The target is a bacterial peptidyl-prolyl cis-trans isomerase, an enzyme that speeds rotation about the peptide bond preceding proline. The binder is a nanobody, and both chains are numbered sequentially, without an antibody numbering scheme.

Target sequence: MQEIGATKSINVPKRKPMPKAPADVAGPPADAQVTASGLASKVLKKGDGGKRPQLTDVVTVHYTGWQTNGKGFDSSVARGKPATFPLNRVIAGWSEGVQLMTIGEERRFWIPENLAYKGRQGAPQGMLVFDVELLEIK

Starting nanobody: QVKLEESGGGLVQAGGSLRLSCAASGRIDGISAMGWFRQTPGKERELVAAIKWVTDTTHYADSVKGRFTISRDNAKSTVYLQMNSLKPEDTAVYYCAAFKLIADDIYWGPGTQVTVSS

Structure prediction before any mutation:
């Protein structure tokens, strides 16, 4: 049996499998919460019930994103390390949606195209589905 | 933020090969993809090749398919562009780019000149 030796790095997290798409990846279920913008979401794991991020905050998350056909396009879980974003410099669905969360919460978002990449060539097209775990608010 | 440094450019005869390298450093968490663009004077940058960071899915411009190969080194946050069967039309400044898809951000390197003589 042959090991993959190219990943013996001291400073790069080992890559993990892309998380499987959720059963409801094709669209928001009937019990999803829907805001006025059309953003749909569902709590998967309750957070601490405390502070929620503000638009001016920096957040640390684990996330995975899929298209509605189940094809994954990005994941901090697969990279093996959380990611950090200024909340006012992300796609609109994230800016709105992550502000609904408390630390420790896991939440699934169904983000309409107008709150994501708006059809921009080279970006994932259509409605996008994200699982997001809020780890830290800075 | 993200700092990108290219290397490997230079002068080469038509039909020859070059290998470009791009090392990423700084705030590299959240990088979704890296790639190469090229630009000739008076024209906009055009995408040459890209690789998604977690899936290793690649994309190539039609003009370079079968001749160029993009790859990455997990250990060094580095991407490479192997350019084979070079043509004078490939002459350009080649720019490394890193994409943070969630942040809708693109970071650029300073560029490296590739010149293919006939």
């Amino acid at each position: 049996m042959q090991e993959i030796g190219a990943t013996k790095s001291i400073n790069v997290p080992k890559r993990k499998p892309m998380p499987k798409a959720p059963a409801d990846v094709a669209g928001p279920p009937a019990d999803a919460q829907v805001t006025a913008s059309g953003l749909a979401s569902k709590v998967l794991k309750k957070g601490d019930g405390g502070k929620r991020p503000q638009l001016t905050d920096v957040v640390t998350v684990h996330y995975t994103g899929w298209q509605t056909n189940g094809k994954g396009f990005d994941s901090s879980v697969a990279r093996g390390k959380p990611a950090t974003f200024p909340l006012n410099r992300v796609i609109a669905g994230w800016s709105e949606g992550v502000q609904l969360m408390t630390i420790g919460e896991e939440r699934r978002f169904w983000i309409p195209e107008n709150l994501a990449y708006k059809g921009r060539q080279g970006a994932p097209q259509g409605m996008l589905v994200f699982d997001v775990e809020l780890l830290e608010i800075k | 933020q993200v700092k990108l440094e290219e290397s490997g450019g230079g002068l080469v005869q038509a039909g020859g090969s070059l290998r470009l390298s791009c090392a990423a450093s700084g705030r590299i968490d959240g990088i979704s993809a890296m790639g190469w663009f090229r630009q000739t004077p008076g024209k906009e940058r055009e995408l040459v090749a890209a690789i998604k960071w977690v899936t290793d899915t690649t994309h190539y411009a039609d003009s370079v398919k079968g001749r160029f190969t993009i790859s990455r080194d997990n250990a060094k946050s580095t991407v490479y562009l192997q350019m084979n069967s070079l043509k004078p039309e490939d002459t350009a400044v080649y720019y490394c780019a890193a994409f943070k898809l969630i942040a809708d951000d693109i970071y650029w390197g300073p560029g490296t000149q590739v010149t293919v003589s006939s």

The site on the target combines aromatic and aliphatic residues, among them Y63, F73, F85, V90, I91, W94, Y117 and F130, with charged ones, including D74, R15, R79, R89 and R120. All structures and effects on binding described here are computed estimates, presumably reasonable but never measured. Each variant carries one mutation made on the incumbent, the best design so far.

V54L, in the nanobody's CDR2, has a negative predicted effect. The original valine rests against target D74, A78 and R79, whereas the leucine variant cannot be placed on the target with confidence. Leucine is also hydrophobic but reaches farther, which suggests that room here is limited.

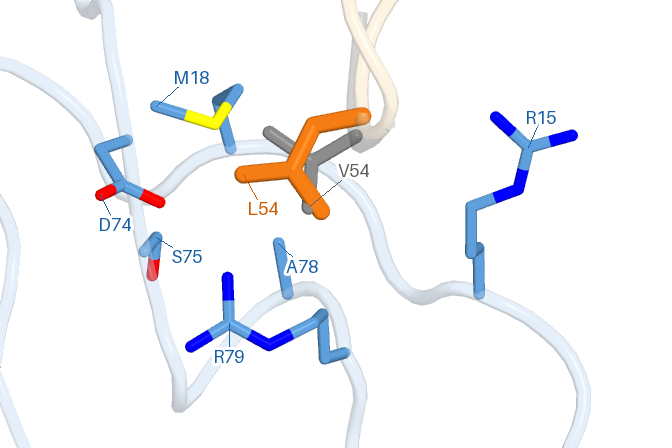
V54L is shown with the old side chain in gray, the new one in orange and target residues, including D74, A78 and R79, in blue. Dashes in these pictures mark polar contacts in a single prediction; the text follows the consensus of the predictions, so the two can differ.

With L101A, in CDR3, predicted affinity decreases sharply. The leucine lies against target F73, Y117 and P124, and its backbone hydrogen-bonds to Y117. No reliable pose emerges for the variant, but a lone methyl group presumably cannot cover those rings.

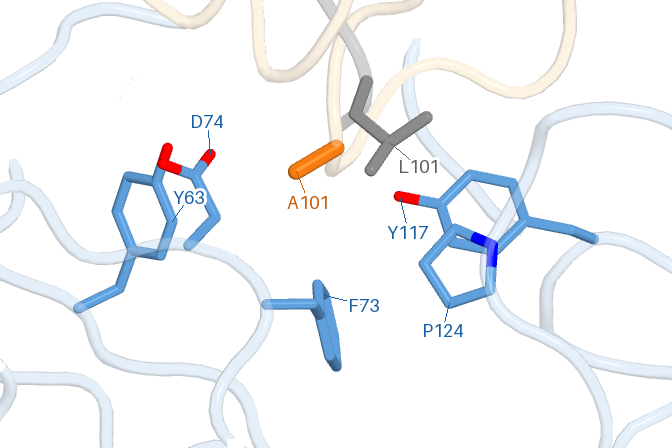
L101A is shown with target Y63, F73, Y117 and P124.

The CDR1 variant S32R is predicted to bind much more weakly. Serine forms a hydrogen bond to target D74. Arginine could in principle pair with that carboxylate, yet the modelled complex becomes uncertain, perhaps because so long a side chain does not fit or because it brings positive charge near target R79.

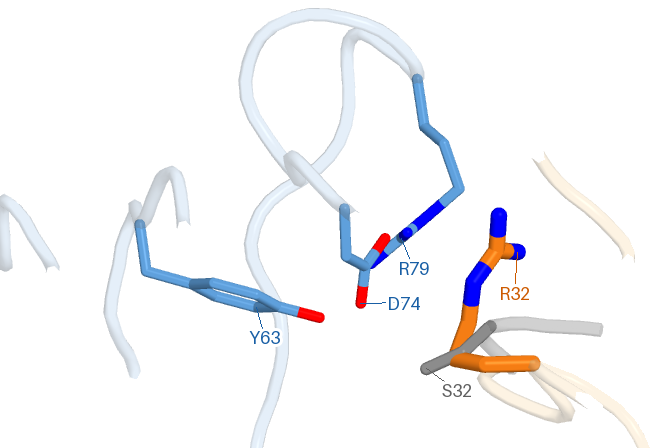
S32R appears beside target Y63, D74 and R79.

Reversing a CDR2 charge with D56R decreases predicted affinity. The aspartate makes a salt bridge with target R15. The variant has no dependable structure, but a likely cost is the exchange of that attraction for repulsion between two arginines.

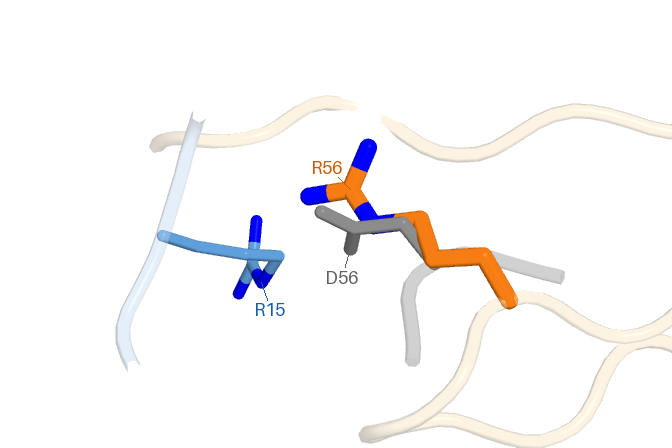
D56R is drawn with target R15.

D105N, in CDR3, leaves predicted affinity about the same. The salt bridge to target R89 disappears, the asparagine finds no lasting partner, and binder V54 loses touch with target A78. This ion pair seems to contribute little, as is common when water competes for the charges. The incumbent keeps its aspartate.

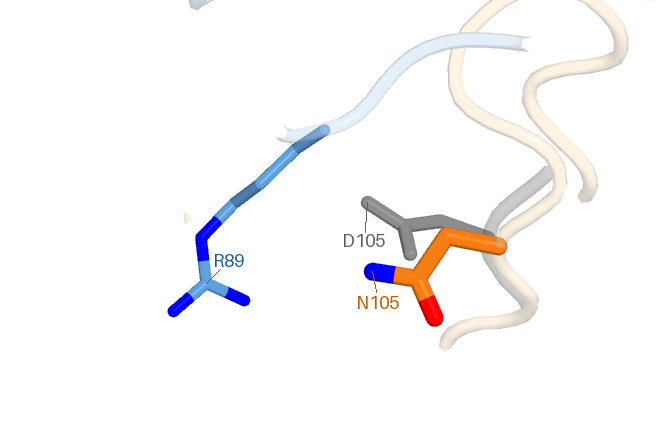
D105N is drawn with target R89.

For V54K, in CDR2, the predicted effect is strongly negative. Valine's packing against target D74, A78 and R79 gives way to an unresolved binding mode. Lysine, like leucine, is longer than valine, and its positive charge near target R79 may account for the heavier penalty.

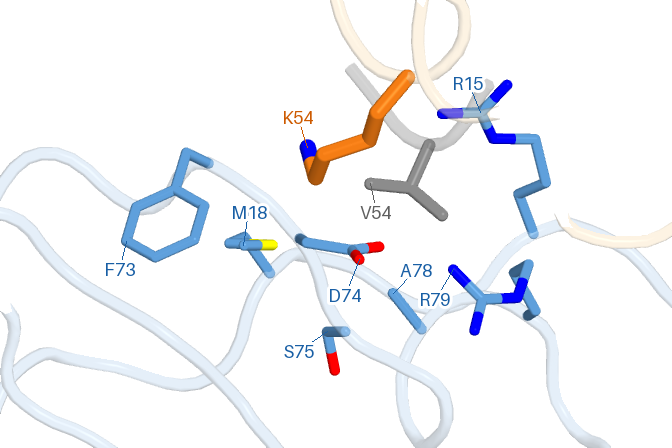
V54K is shown among target R15, M18, D74, A78 and R79.

The CDR3 variant L101V is predicted to bind more weakly. Its position on the target is too uncertain to yield contacts, but valine probably falls short of the surface that leucine covers on target F73, Y117 and P124. The loss is milder than with alanine, consistent with a need for hydrophobic bulk.

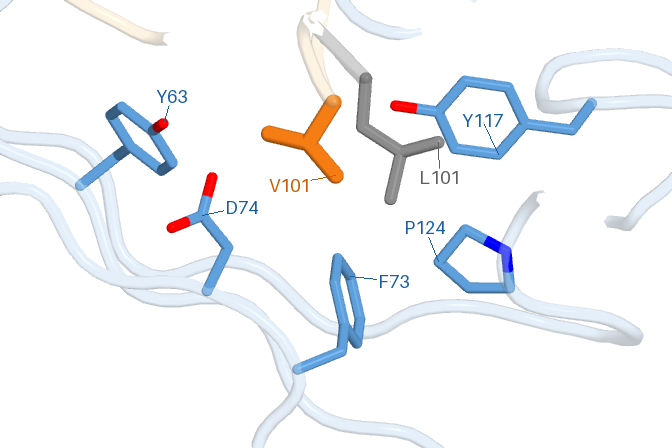
L101V appears with target Y63, F73, Y117 and P124.

D104S, also in CDR3, has an essentially neutral predicted effect and is not adopted. Aspartate forms a salt bridge with target R120, while serine only grazes I91, Y117 and R120. Elsewhere, binder A75 gains contact with target V12, and binder S32 loses its hydrogen bond to target D74. The negative charge at 104 appears dispensable.

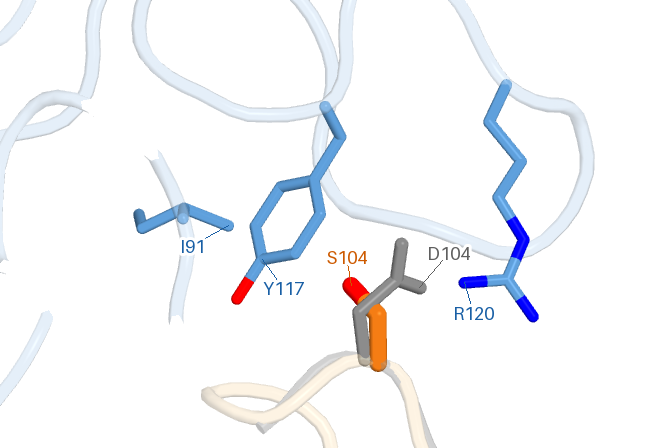
D104S is shown beside target I91, Y117 and R120.

Predicted affinity decreases steeply with the CDR3 mutation I102K. The isoleucine nestles among target Y63, F85, V90, W94 and F130, with a main-chain hydrogen bond to the backbone of I91. The lysine variant settles into no trustworthy pose, as might be expected when a charge is offered to a largely nonpolar pocket.

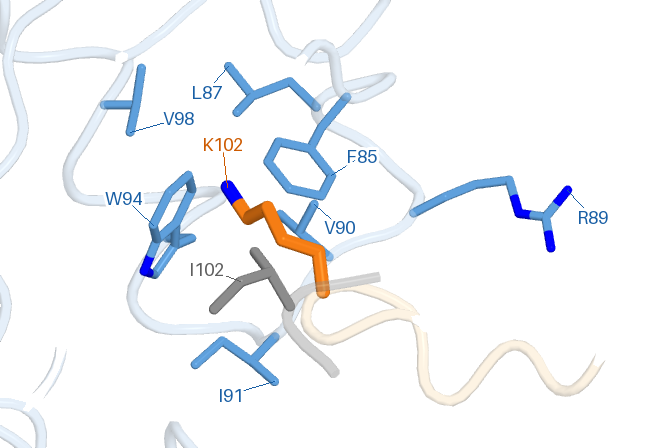
I102K, laid onto the earlier design's pose, is shown with target F85, V90, I91 and W94.

I102M, at the same position, is predicted to bind far more weakly. Isoleucine's contacts in the aromatic pocket give way to a complex that cannot be modelled with confidence. Hydrophobicity alone is apparently insufficient, and the longer, more flexible methionine may have the wrong shape.

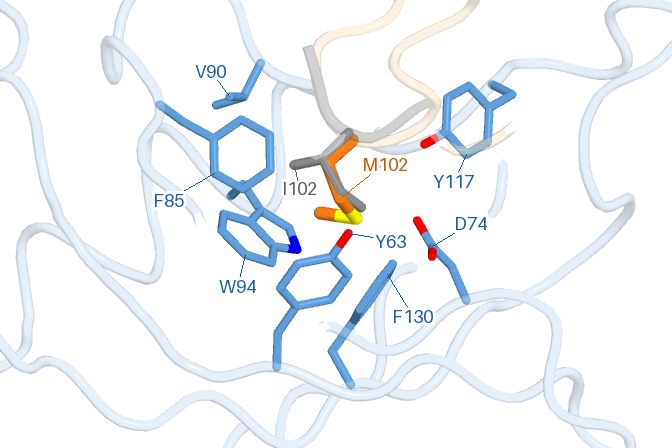
I102M is shown among target Y63, F85, V90, W94 and F130.

In CDR1, D29I makes little difference to predicted binding and is set aside. Aspartate touches target A83 and hydrogen-bonds to the backbone of T84, whereas isoleucine holds no consistent contact. Binder L47 now meets target Q121 and binder K52 meets target F73, while binder I31 loses its hydrogen bond to target R79 and binder L101 parts from F73. These gains and losses may roughly cancel.

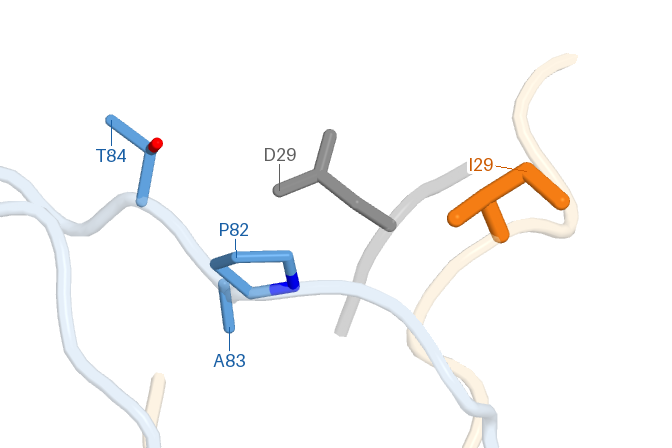
D29I is drawn with target P82, A83 and T84.

The predicted effect of W53F, in CDR2, is negative. Tryptophan lies against target R79, and the phenylalanine variant has no well-defined placement. The larger, more electron-rich indole is generally a better partner for arginine, which could explain the difference.

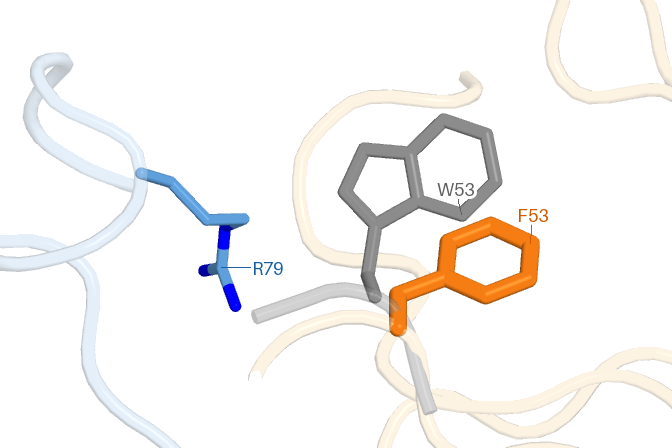
W53F appears beside target R79.

With I102P, in CDR3, predicted affinity increases, and the variant becomes the incumbent. Proline keeps the contacts with target F85, V90 and W94 and the backbone hydrogen bond with I91. In this model it gives up Y63 and F130, but adds packing on I91 and a hydrogen bond from its backbone to Y117. Its compact ring plausibly suits the pocket and stiffens the loop, as lysine and methionine would not.

The pose also shifts. Binder D29 and I31 lose their contacts, binder S32 now packs against target D74, and the framework residues F37 and L47 engage target Q121. Some of the benefit may therefore arise away from the proline itself.

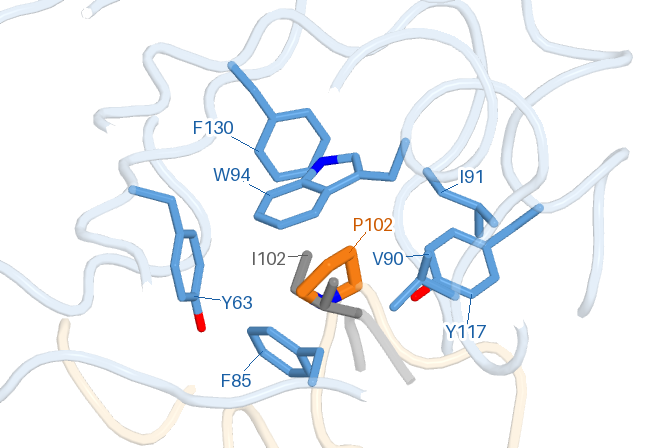
I102P is shown among target Y63, F85, V90, I91, W94, Y117 and F130.

D104G, in CDR3, decreases predicted affinity relative to the new incumbent. In the shifted pose, the aspartate rests on target V90, and its backbone hydrogen-bonds to R120 and to the backbone of R89. Glycine retains only the bond to R120. Binder P102 also loses its packing on target V90 and I91, and binder S32 its hydrogen bond to target D74, suggesting that a more flexible loop sits less securely.

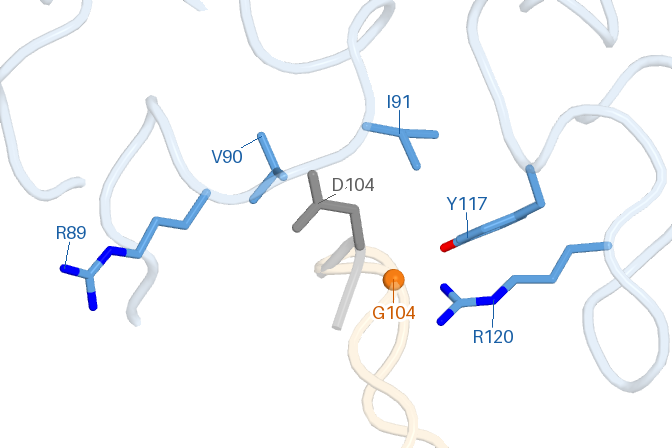
D104G is drawn with target R89, V90, I91 and R120.

The variant D104N is predicted to bind more tightly and takes over as the incumbent. Asparagine preserves the aspartate's contacts with target R89, V90 and R120 and adds a hydrogen bond to the backbone of V90. An amide can donate a hydrogen bond where a carboxylate cannot, which is the likely source of the gain and agrees with the earlier sign that this position needs no charge.

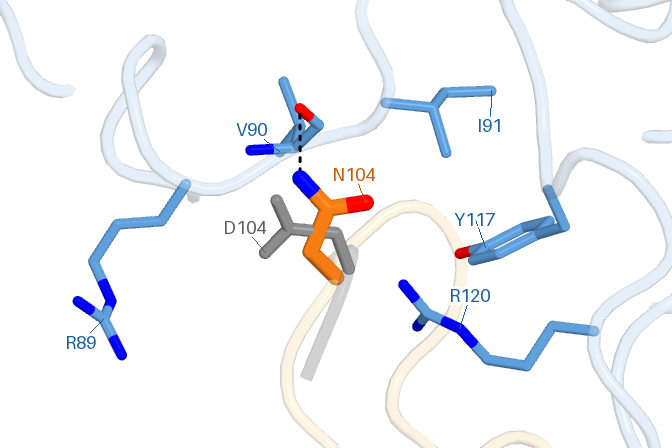
D104N is drawn with target R89, V90, I91 and R120.

L101F, in CDR3, has a strongly positive predicted effect and joins P102 and N104 in the incumbent. Like leucine in this pose, phenylalanine contacts target F73, Y117 and P124 and hydrogen-bonds through its backbone to Y63, but it also reaches A123. A broad aromatic ring probably covers this ring-rich surface more fully, extending the trend from alanine through valine to leucine.

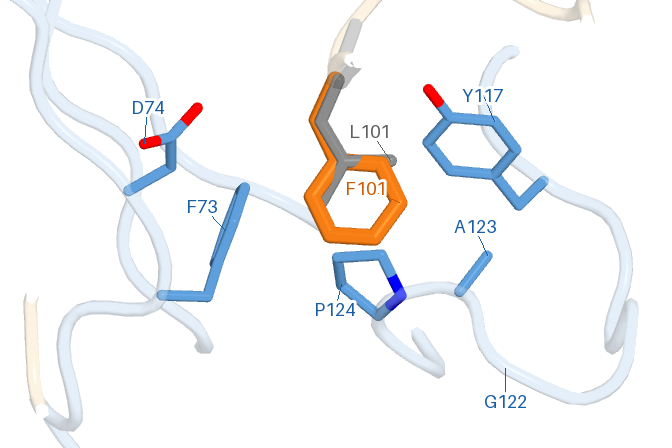
L101F appears with target F73, Y117, A123 and P124.

Predicted affinity is about unchanged by A103L, in CDR3, so the alanine stays. Both residues touch target F85 and make a backbone hydrogen bond to Y117, and leucine additionally reaches R89. However, contacts present in the incumbent are lost: binder P102 with target Y63 and F130, and binder V54 with target R15. The extra bulk seems to trade one set of contacts for another.

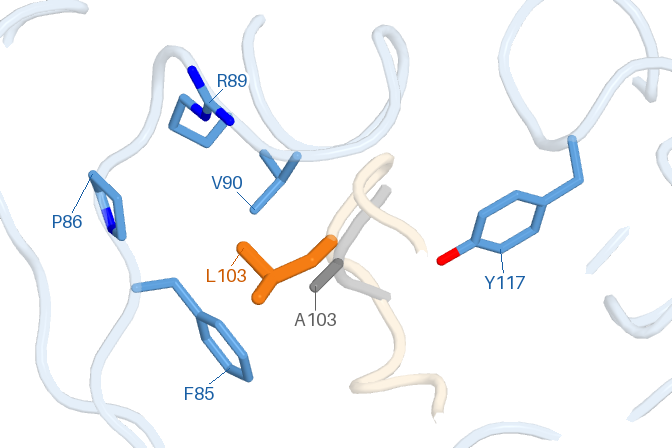
A103L is shown beside target F85, R89 and Y117.

The CDR3 variant F101P is predicted to bind much more weakly. Proline still touches target F73, Y117 and P124, but loses A123 and the backbone hydrogen bond to Y63, plausibly because it is smaller and has no amide hydrogen to donate. Although binder F99 picks up target A123, binder S32 loses its hydrogen bond to target D74, and binder F37 and L47 part from target Q121 and G122, respectively.

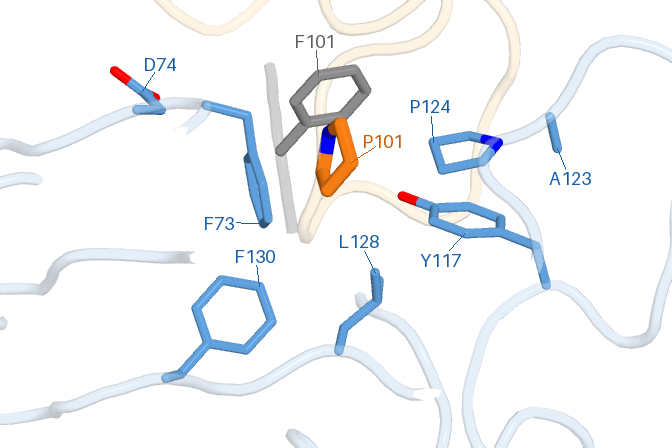
F101P appears with target F73, Y117, A123 and P124.

The best design overall carries L101F, I102P and D104N. It is predicted to bind far more tightly than the starting nanobody, and its interface is modelled with confidence.

Final nanobody: QVKLEESGGGLVQAGGSLRLSCAASGRIDGISAMGWFRQTPGKERELVAAIKWVTDTTHYADSVKGRFTISRDNAKSTVYLQMNSLKPEDTAVYYCAAFKFPANDIYWGPGTQVTVSS

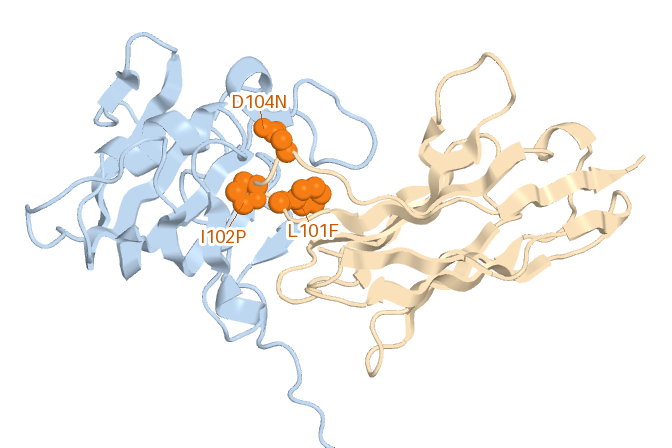
The whole final complex is shown with the target in pale blue, the binder in pale orange and the side chains that differ from the start as orange spheres.

Against this target, the predictions favor an interface centered on CDR3 positions 101 to 104. Position 101 does best with a large aromatic side chain against target F73, Y117, A123 and P124, and with a backbone free to bond to Y63. Position 102 prefers a compact, rigid proline in the pocket formed by target Y63, F85, V90, I91, W94 and F130. Alanine suffices at 103, and 104 benefits from an amide that can bond to the backbone of target V90.

Around this core, the predictions favor keeping a small polar residue at binder position 32 for target D74, tryptophan at 53, a compact valine at 54 and an acidic residue at 56 opposite target R15. The aspartates at binder positions 29 and 105 appear to matter little, at least in the starting pose. The changes to avoid are smaller side chains or proline at 101, long flexible or charged ones at 102, glycine at 104, a smaller ring at 53, added length at 54, and positive charge at 32, 54 or 56, where the target already presents arginines.